The target is an Hpt domain-containing protein from Azohydromonas.

Target sequence: MTRPDDRVPDAPPPAAGASAALLPVLDAASVQRLRELDPDGRNGLIARILDTFVESLVRHAREFAQARAAGDHDALRRVAHTLKSSSASVGALDLSRTCADVERRVREGDVAALDAPLDLLAAHLQRLLVLAGRAAADSR

Starting binder sequence: MSKSFEEFFKELKDLDEDLRVAFYKAAMEALPSAPDEEEQKKIEKAMEKWAKEAMKLIDEIDEEEE

The two are predicted to dock like this:
């Protein structure tokens, strides 16, 4: 039985640039390096990068939930691998570190106690998606 | 500049594909909009710096989870 609470719900597409709501929780040094790619903000780089990152989070959250429900550790490792790099590239370091832990555990066969790392990964995904307006805040 | 794009593309191929393309497009738009060669060079160096620091950060994260 599929549990909606364990999955990121689909939200309607937000207005362009809505993902800038993530900026306060991103690593400041990482954000500064992104700003230097578009020094006067003329090209709207940060907003466009973060919108794209959030769309990636939506897709990978679905893949993560599917892989977890199936007990598919290799799929979990692949999602974690991509999220590790993608989240680091924009400064979402809590998510990146958690993804690295999941990837390492699966790579090394240390899979008996994955539930806690997977719960933490899901929580970091949920937090970012709620901030970006792509998921409802949990009422728990 | 084309060399920087190739290095950027190679070093970050493990990103989500749409995100990697978004970085590439942002760079391709920023260079023609630069008012002069000096600003173009600054943007190119910022791309190289960003890619190097992103890869360094990913490596540090991997080491922390060892």
């Amino acid at each position: 039985m599929t549990r909606p609470d364990d999955r990121v719900p689909d939200a309607p597409p937000p207005a362009a640039g809505a993902s800038a709501a993530l900026l306060p929780v991103l690593d400041a040094a990482s954000v500064q390096r992104l700003r230097e790619l578009d020094p006067d903000g003329r090209n709207g780089l940060i907003a466009r990068i973060l919108d794209t990152f959030v769309e990636s989070l939506v897709r990978h959250a679905r893949e993560f939930a599917q892989a977890r429900a199936a007990g598919d550790h290799d799929a979990l490792r692949r999602v974690a691998h991509t999220l590790k790099s993608s989240s680091a590239s924009v400064g979402a370091l809590d998510l990146s570190r958690t993804c690295a832990d999941v990837e390492r555990r699966v790579r090394e066969g240390d899979v008996a106690a994955l539930d806690a790392p997977l719960d933490l990964l899901a929580a970091h995904l949920q937090r970012l998606l709620v901030l970006a307006g792509r998921a409802a805040a949990d009422s728990r | 500049m084309s060399k920087s794009f190739e290095e950027f593309f190679k070093e970050l191929k493990d990103l989500d594909e749409d995100l990697r393309v978004a970085f590439y497009k942002a760079a391709m738009e920023a260079l023609p909009s630069a008012p002069d060669e000096e600003e173009q060079k600054k943007i190119e160096k910022a791309m190289e710096k960003w890619a190097k620091e992103a890869m360094k950060l990913i490596d540090e994260i991997d080491e922390e989870e060892e």

All structures and binding outcomes described here are computed predictions, not measurements.

## Trial 1: F23Q/D62Y

The predicted effect of F23Q/D62Y on binding, judged against the starting design, is a large reduction. In the starting binder, F23 on helix 2 rests against target L34 and I49, while D62 on helix 3 forms a salt bridge with target K84. The variant cannot be placed reliably on the target, so its contacts are unknown. Glutamine plausibly suits the hydrophobic patch poorly, and tyrosine cannot replace the charge pair.

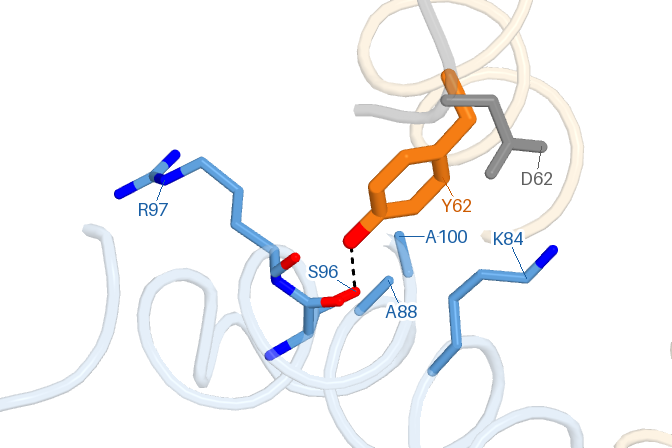
D62Y near target K84, S96 and R97, with the old side chain gray, the new one orange and target residues blue. The close-ups each come from a single predicted structure, whose polar contacts are dashed; the description keeps to bonds found in a majority of the models.

## Trial 2: D14N/W50L

The D14N/W50L variant is predicted to bind much less strongly. Binder D14 originally hydrogen-bonds to target H81. Binder W50 lies across target R33, L34 and L37 and hydrogen-bonds to the backbone of S89. No dependable structure emerges for the variant. Leucine lacks both the broad ring and the hydrogen-bond donor of tryptophan, although D14N may also contribute.

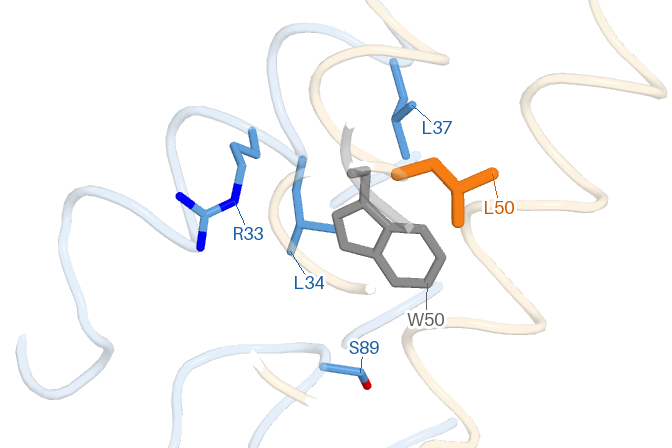
W50L overlaid on the earlier pose, beside target R33, L34, L37 and S89.

## Trial 3: I58M/I61L

For I58M/I61L, the model expects binding to fall sharply. On binder helix 3, I58 meets target S85 and A88, and I61 meets target S96 and R97. Both replacements remain hydrophobic, yet the variant has no well-defined binding position. This suggests that side-chain shape matters at one or both sites.

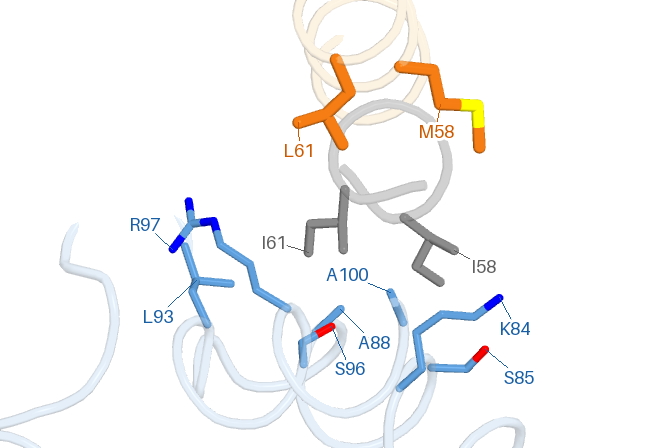
I58M and I61L overlaid on the earlier pose, near target S85, A88, S96 and R97.

## Trial 4: F23K/E65D

F23K/E65D is predicted to strongly disfavor complex formation. Lysine puts a charge where the binder's ring meets target L34 and I49, and burying it would probably be costly. Aspartate shortens binder E65, which reaches target A100 and D101. The variant's placement is too uncertain to check either explanation.

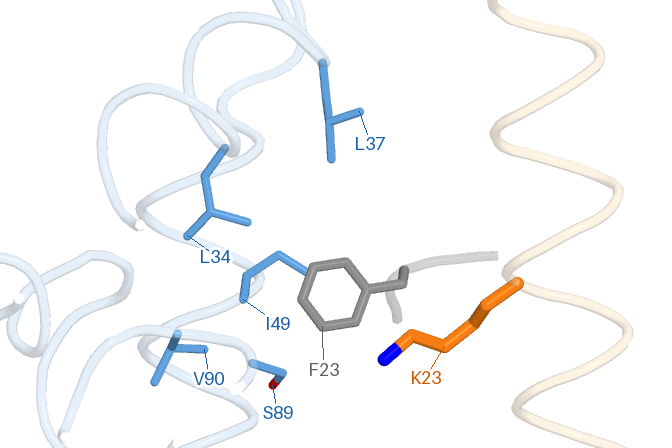
F23K overlaid on the earlier pose, among target L34, L37, I49 and S89.

## Trial 5: L19F/A46L

Judged against the starting design, the computed effect of L19F/A46L on binding is a reduction. Binder L19 fits against target T52, F53 and S86, whereas phenylalanine leaves T52 and reaches S89 and V90. Nearby, binder D16 loses its hydrogen bonds to target S56 and S86, suggesting that the ring displaces the binder's loop. Binder A46 sits against target E36, but the larger leucine only grazes E36 and L37.

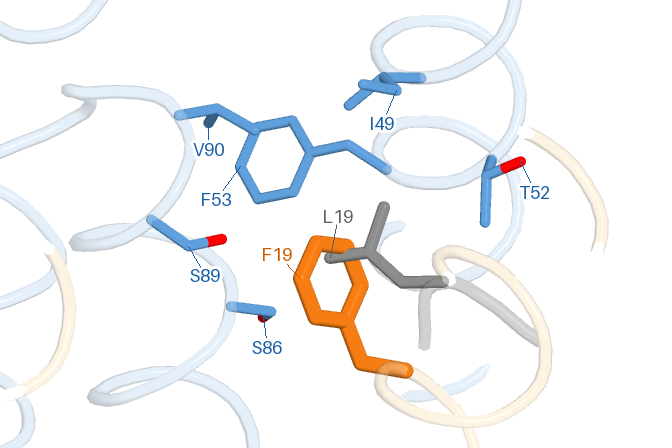
L19F with target T52, F53, S86, S89 and V90.

## Trial 6: A27V/A54Q

The A27V/A54Q variant is expected to bind much more strongly, and it becomes the best design so far. Neither alanine makes a steady contact with the target. Binder Q54 now lies against target S89 and hydrogen-bonds to the backbone of S85, while binder V27 brushes target L37. Binder F8 also gains contact with target L37, and binder E39 and I43 with target P39, although some contacts elsewhere disappear.

Glutamine's reach and polar tip seem well suited to this serine-rich surface, but its effect cannot be separated from the valine's. Both substitutions are carried forward.

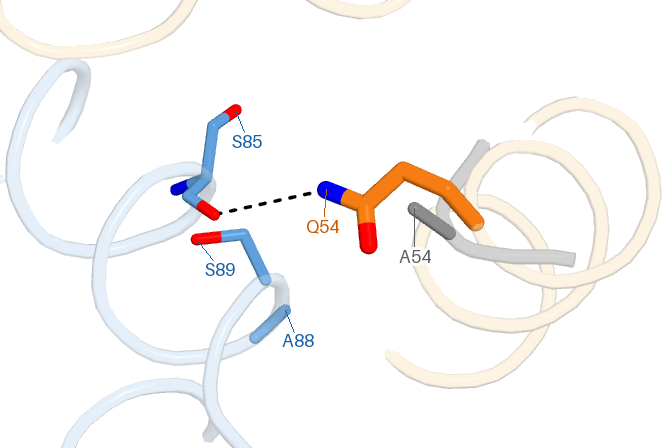
A54Q beside target S85, A88 and S89.

## Trial 7: D14N/A26E/A30K/I58L

For D14N/A26E/A30K/I58L, the model expects binding to fall far below that of the best design so far. Binder A26 rests on target L45, but glutamate contacts R48 instead. Binder positions 14 and 30 lose their light contacts, while L58 keeps target K84 and adds S85 and A88. Replacing small residues on helix 2 with long, charged ones may cost more than that addition returns.

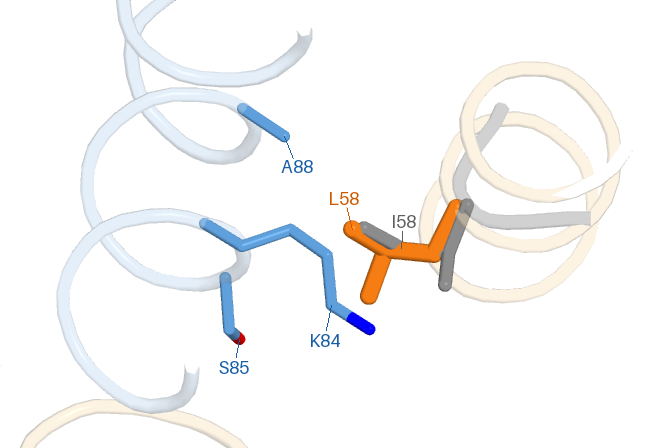
I58L beside target K84, S85 and A88.

## Trial 8: L15A/I61L

In the model, L15A/I61L strongly disfavors complex formation. Binder L15 spans target S85 and S89, whereas alanine meets S85 and S86. Binder Q54 also moves its hydrogen bond from the backbone of target S85 to that of A88. Binder L61 keeps the isoleucine's partners, so the contacts point toward L15A, but I61L also appears in trial 3 and may share the cost.

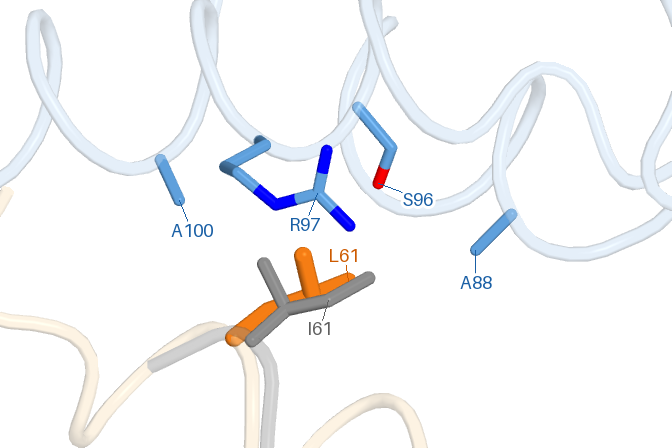
I61L near target A88, S96, R97 and A100.

## Trial 9: L15M/E29P

The predicted effect of L15M/E29P on binding, against the best design so far, is a large reduction. Like alanine, methionine at binder position 15 exchanges target S89 for S86. Proline removes the salt bridge between binder E29 and target R48. Because it lacks a backbone amide hydrogen, it may also distort helix 2, where binder S33 loses its hydrogen bond to target N43.

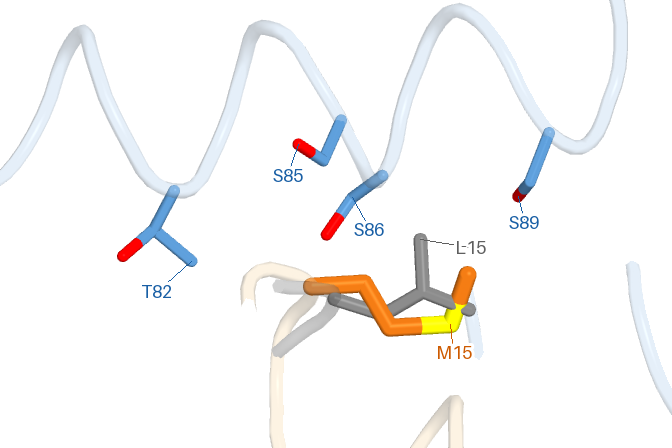
L15M with target T82, S85, S86 and S89.

## Trial 10: D16H/L19T/F23V/A26W

The D16H/L19T/F23V/A26W variant is predicted to bind far less strongly. Binder D16 pairs with target R59, but histidine sits by H81 and S85 instead. Binder T19 gives up target I49, T52 and F53, and binder V23 has no steady partner. Binder W26 meets target I49 in place of L45, which apparently cannot compensate for shrinking the hydrophobic center.

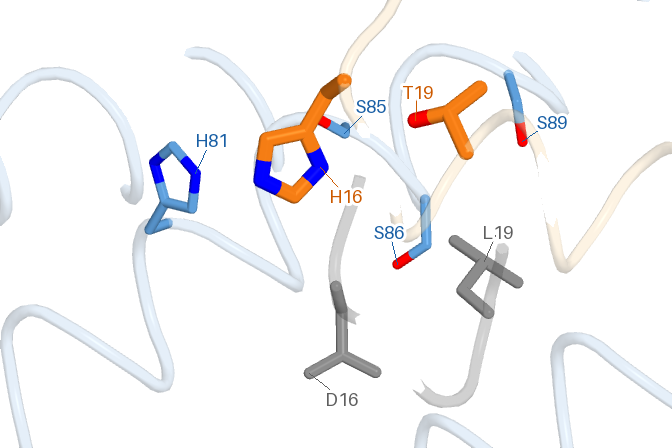
D16H and L19T near target H81, S85, S86 and S89, with the old binder overlaid on the new pose.

## Trial 11: L19F/A22S/F23Y/E66R

For L19F/A22S/F23Y/E66R, the model expects a steep fall in binding. Binder F19 loses the leucine's contacts with target I49, T52 and F53. Binder Y23 keeps target I49 but trades L34 and S89 for L37. Binder S22 still meets target T52, and R66 remains at the fringe. As in trial 5, phenylalanine at position 19 may fit poorly, which makes the neighboring tyrosine hard to judge.

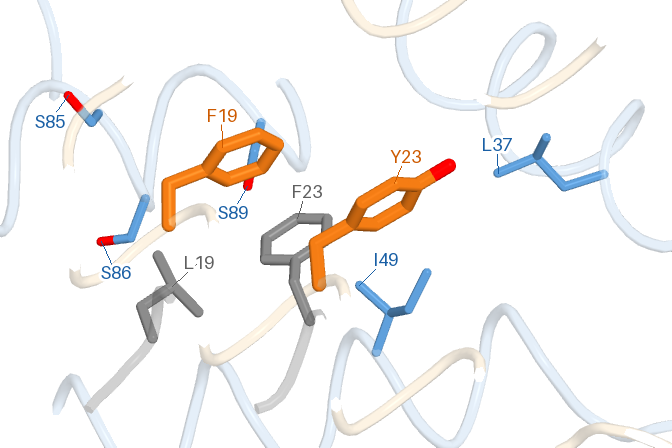
L19F and F23Y near target L37, I49, S86 and S89, with the old binder overlaid on the new pose.

## Trial 12: F23P/K25E/P35V/E65K

F23P/K25E/P35V/E65K is expected to greatly disfavor complex formation. Binder P23 retains the ring's partners, but the binder shifts and its L15 leaves target S85 and S89. A proline within helix 2 could cause such a shift. Binder K65 also loses the glutamate's contacts with target R97, A100 and D101, while binder positions 25 and 35 have only marginal contacts to lose.

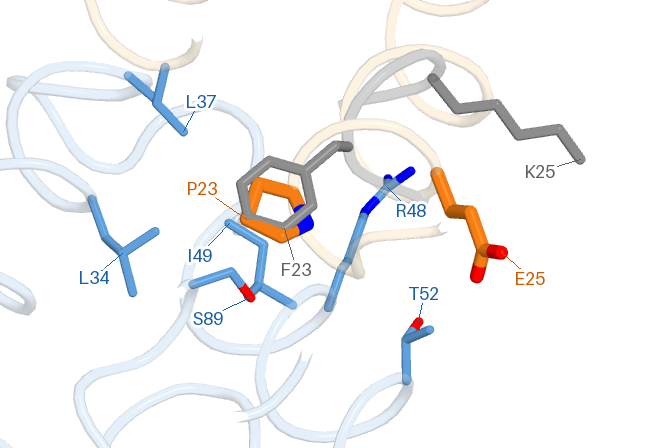
F23P and K25E with target L34, R48, I49, T52 and S89.

## Trial 13: F8Y/F23T/A26F/A46I

The computed effect of F8Y/F23T/A26F/A46I on binding is a large reduction. Binder Y8 loses target L37, binder T23 only skims target I49, and binder I46 keeps target L37 but not E36. Binder F26 adds target D38 and N43 to its contact with L45. As in trial 10, bulk at position 26 does not appear to replace the ring at position 23.

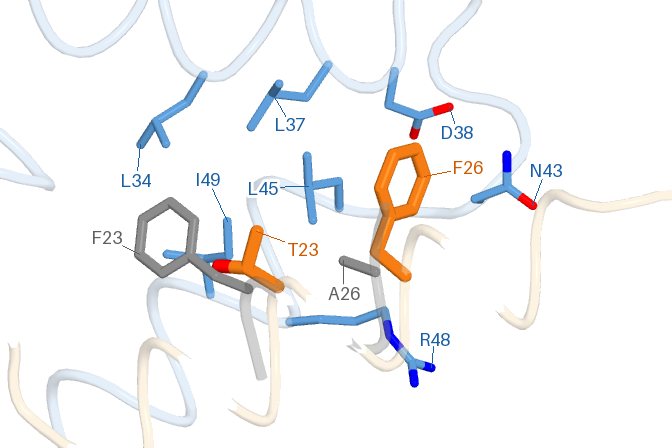
A26F and F23T among target L34, D38, N43, L45 and I49.

## Trial 14: E65N/E66Y

The E65N/E66Y variant binds much less strongly in the model. Binder N65 keeps its contact with target D101 and its backbone hydrogen bond to R104, but loses R97 and A100. Binder position 66 hardly reaches target R104 in either form. Removing the negative charge beside target D101 might seem helpful, and these local changes do not readily explain so large a loss.

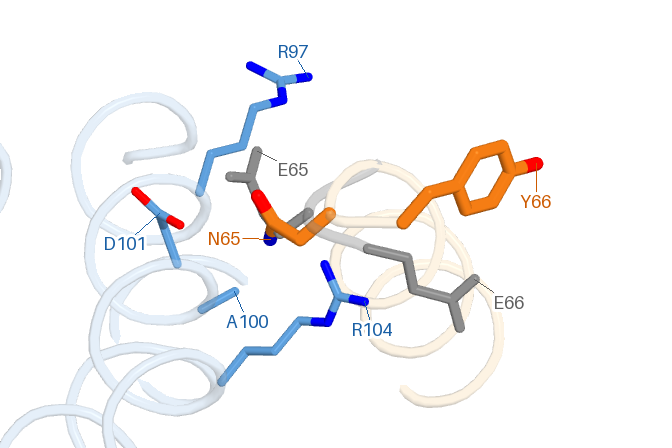
E65N and E66Y beside target R97, A100, D101 and R104.

## Trial 15: F23Y/V27I/E29Q/A30V

For F23Y/V27I/E29Q/A30V, the model expects binding to rise, making this the best design so far. Binder Y23 preserves the ring's contacts with target L34, I49 and S89 and adds hydrogen bonds to S89, including its backbone. In contrast to trial 11, binder L19 is still in place.

Binder I27 settles against target L37, which valine only brushes, and binder V30 fills space by target D38 and N43. Binder Q29 replaces the salt bridge to target R48 with hydrogen bonds to R48 and N43. These modest changes probably improve the fit of helix 2, although none is tested alone. All four are carried forward.

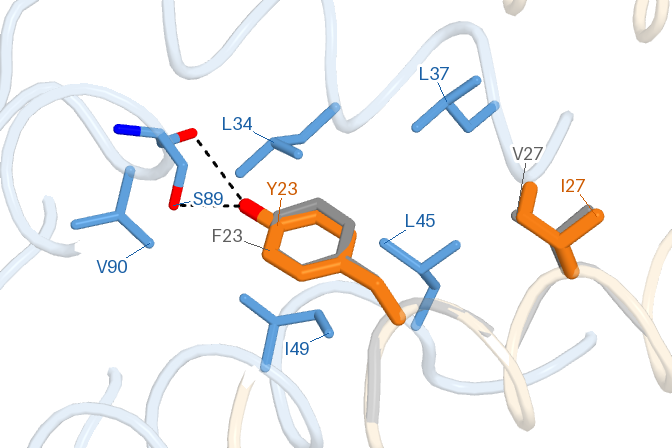
F23Y and V27I with target L34, L37, I49 and S89.

## Trial 16: Y23I/S33A/K49R/E66Q

Y23I/S33A/K49R/E66Q is predicted to strongly disfavor complex formation. Binder I23 retains only target I49, losing L34 and the hydrogen bonds to S89. Binder A33 lacks the serine's hydrogen bond to target N43. Binder R49 keeps the salt bridge to target E36 but leaves R33, and binder Q66 stays peripheral. The loss of the ring and hydroxyl groups is a plausible cause.

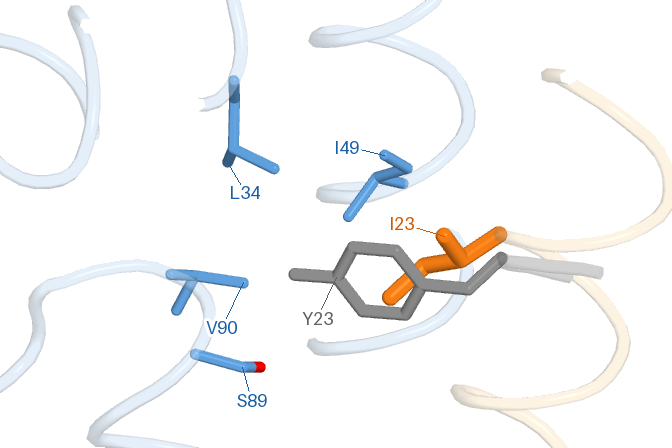
Y23I beside target L34, I49, S89 and V90.

## Trial 17: D14H/D18L/W50I/D62I

The predicted effect of D14H/D18L/W50I/D62I on binding, against the best design so far, is a large reduction. Binder D14 touches the target only lightly, but D18 and D62 form salt bridges with target R59 and K84, respectively. Binder W50 covers target R33, L37 and S89. The variant has no reliable placement, as in the earlier trials that replace W50 or D62, so either loss could matter.

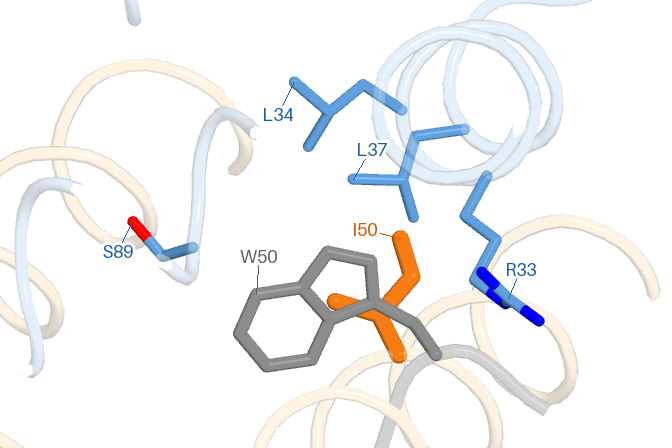
W50I near target R33, L34, L37 and S89.

The best design overall comes from trial 15. It carries F23Y/A27I/E29Q/A30V/A54Q relative to the starting design and is predicted to bind much more strongly.

Final binder sequence: MSKSFEEFFKELKDLDEDLRVAYYKAIMQVLPSAPDEEEQKKIEKAMEKWAKEQMKLIDEIDEEEE

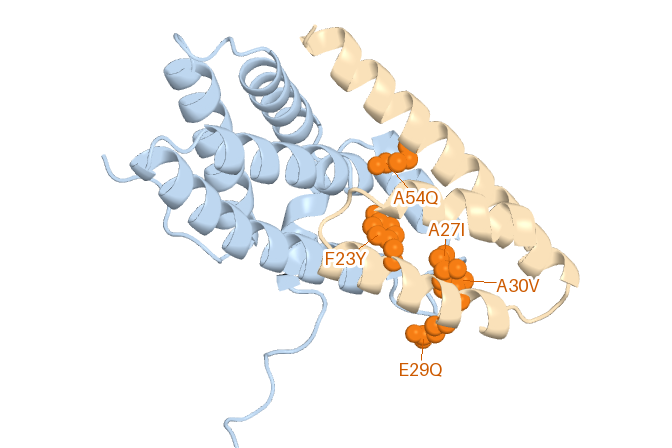
The final complex, with the target pale blue, the binder pale orange and side chains that differ from the start as orange spheres.

The predictions favor a binder that covers target L34, L37, I49 and F53 with closely fitted hydrophobic side chains: leucine at 19, an aromatic ring at 23, isoleucine at 27 and tryptophan at 50. Binder L15, V30, I58 and I61 extend this surface. Neutral polar groups are favored beside it, with binder Y23 and Q54 at target S89, and binder Q29 and S33 at target N43. At the edges, binder aspartates 16 and 18 pair with target R59, and aspartate 62 with target K84.

The predictions disfavor variants with a nonaromatic residue at binder position 23, phenylalanine at 19, a large residue at 26, proline within helix 2, or replacements of L15, W50, D62 or E65. Even conservative exchanges at 58 and 61 accompany losses. Because every trial combines substitutions, these preferences for individual positions remain inferences.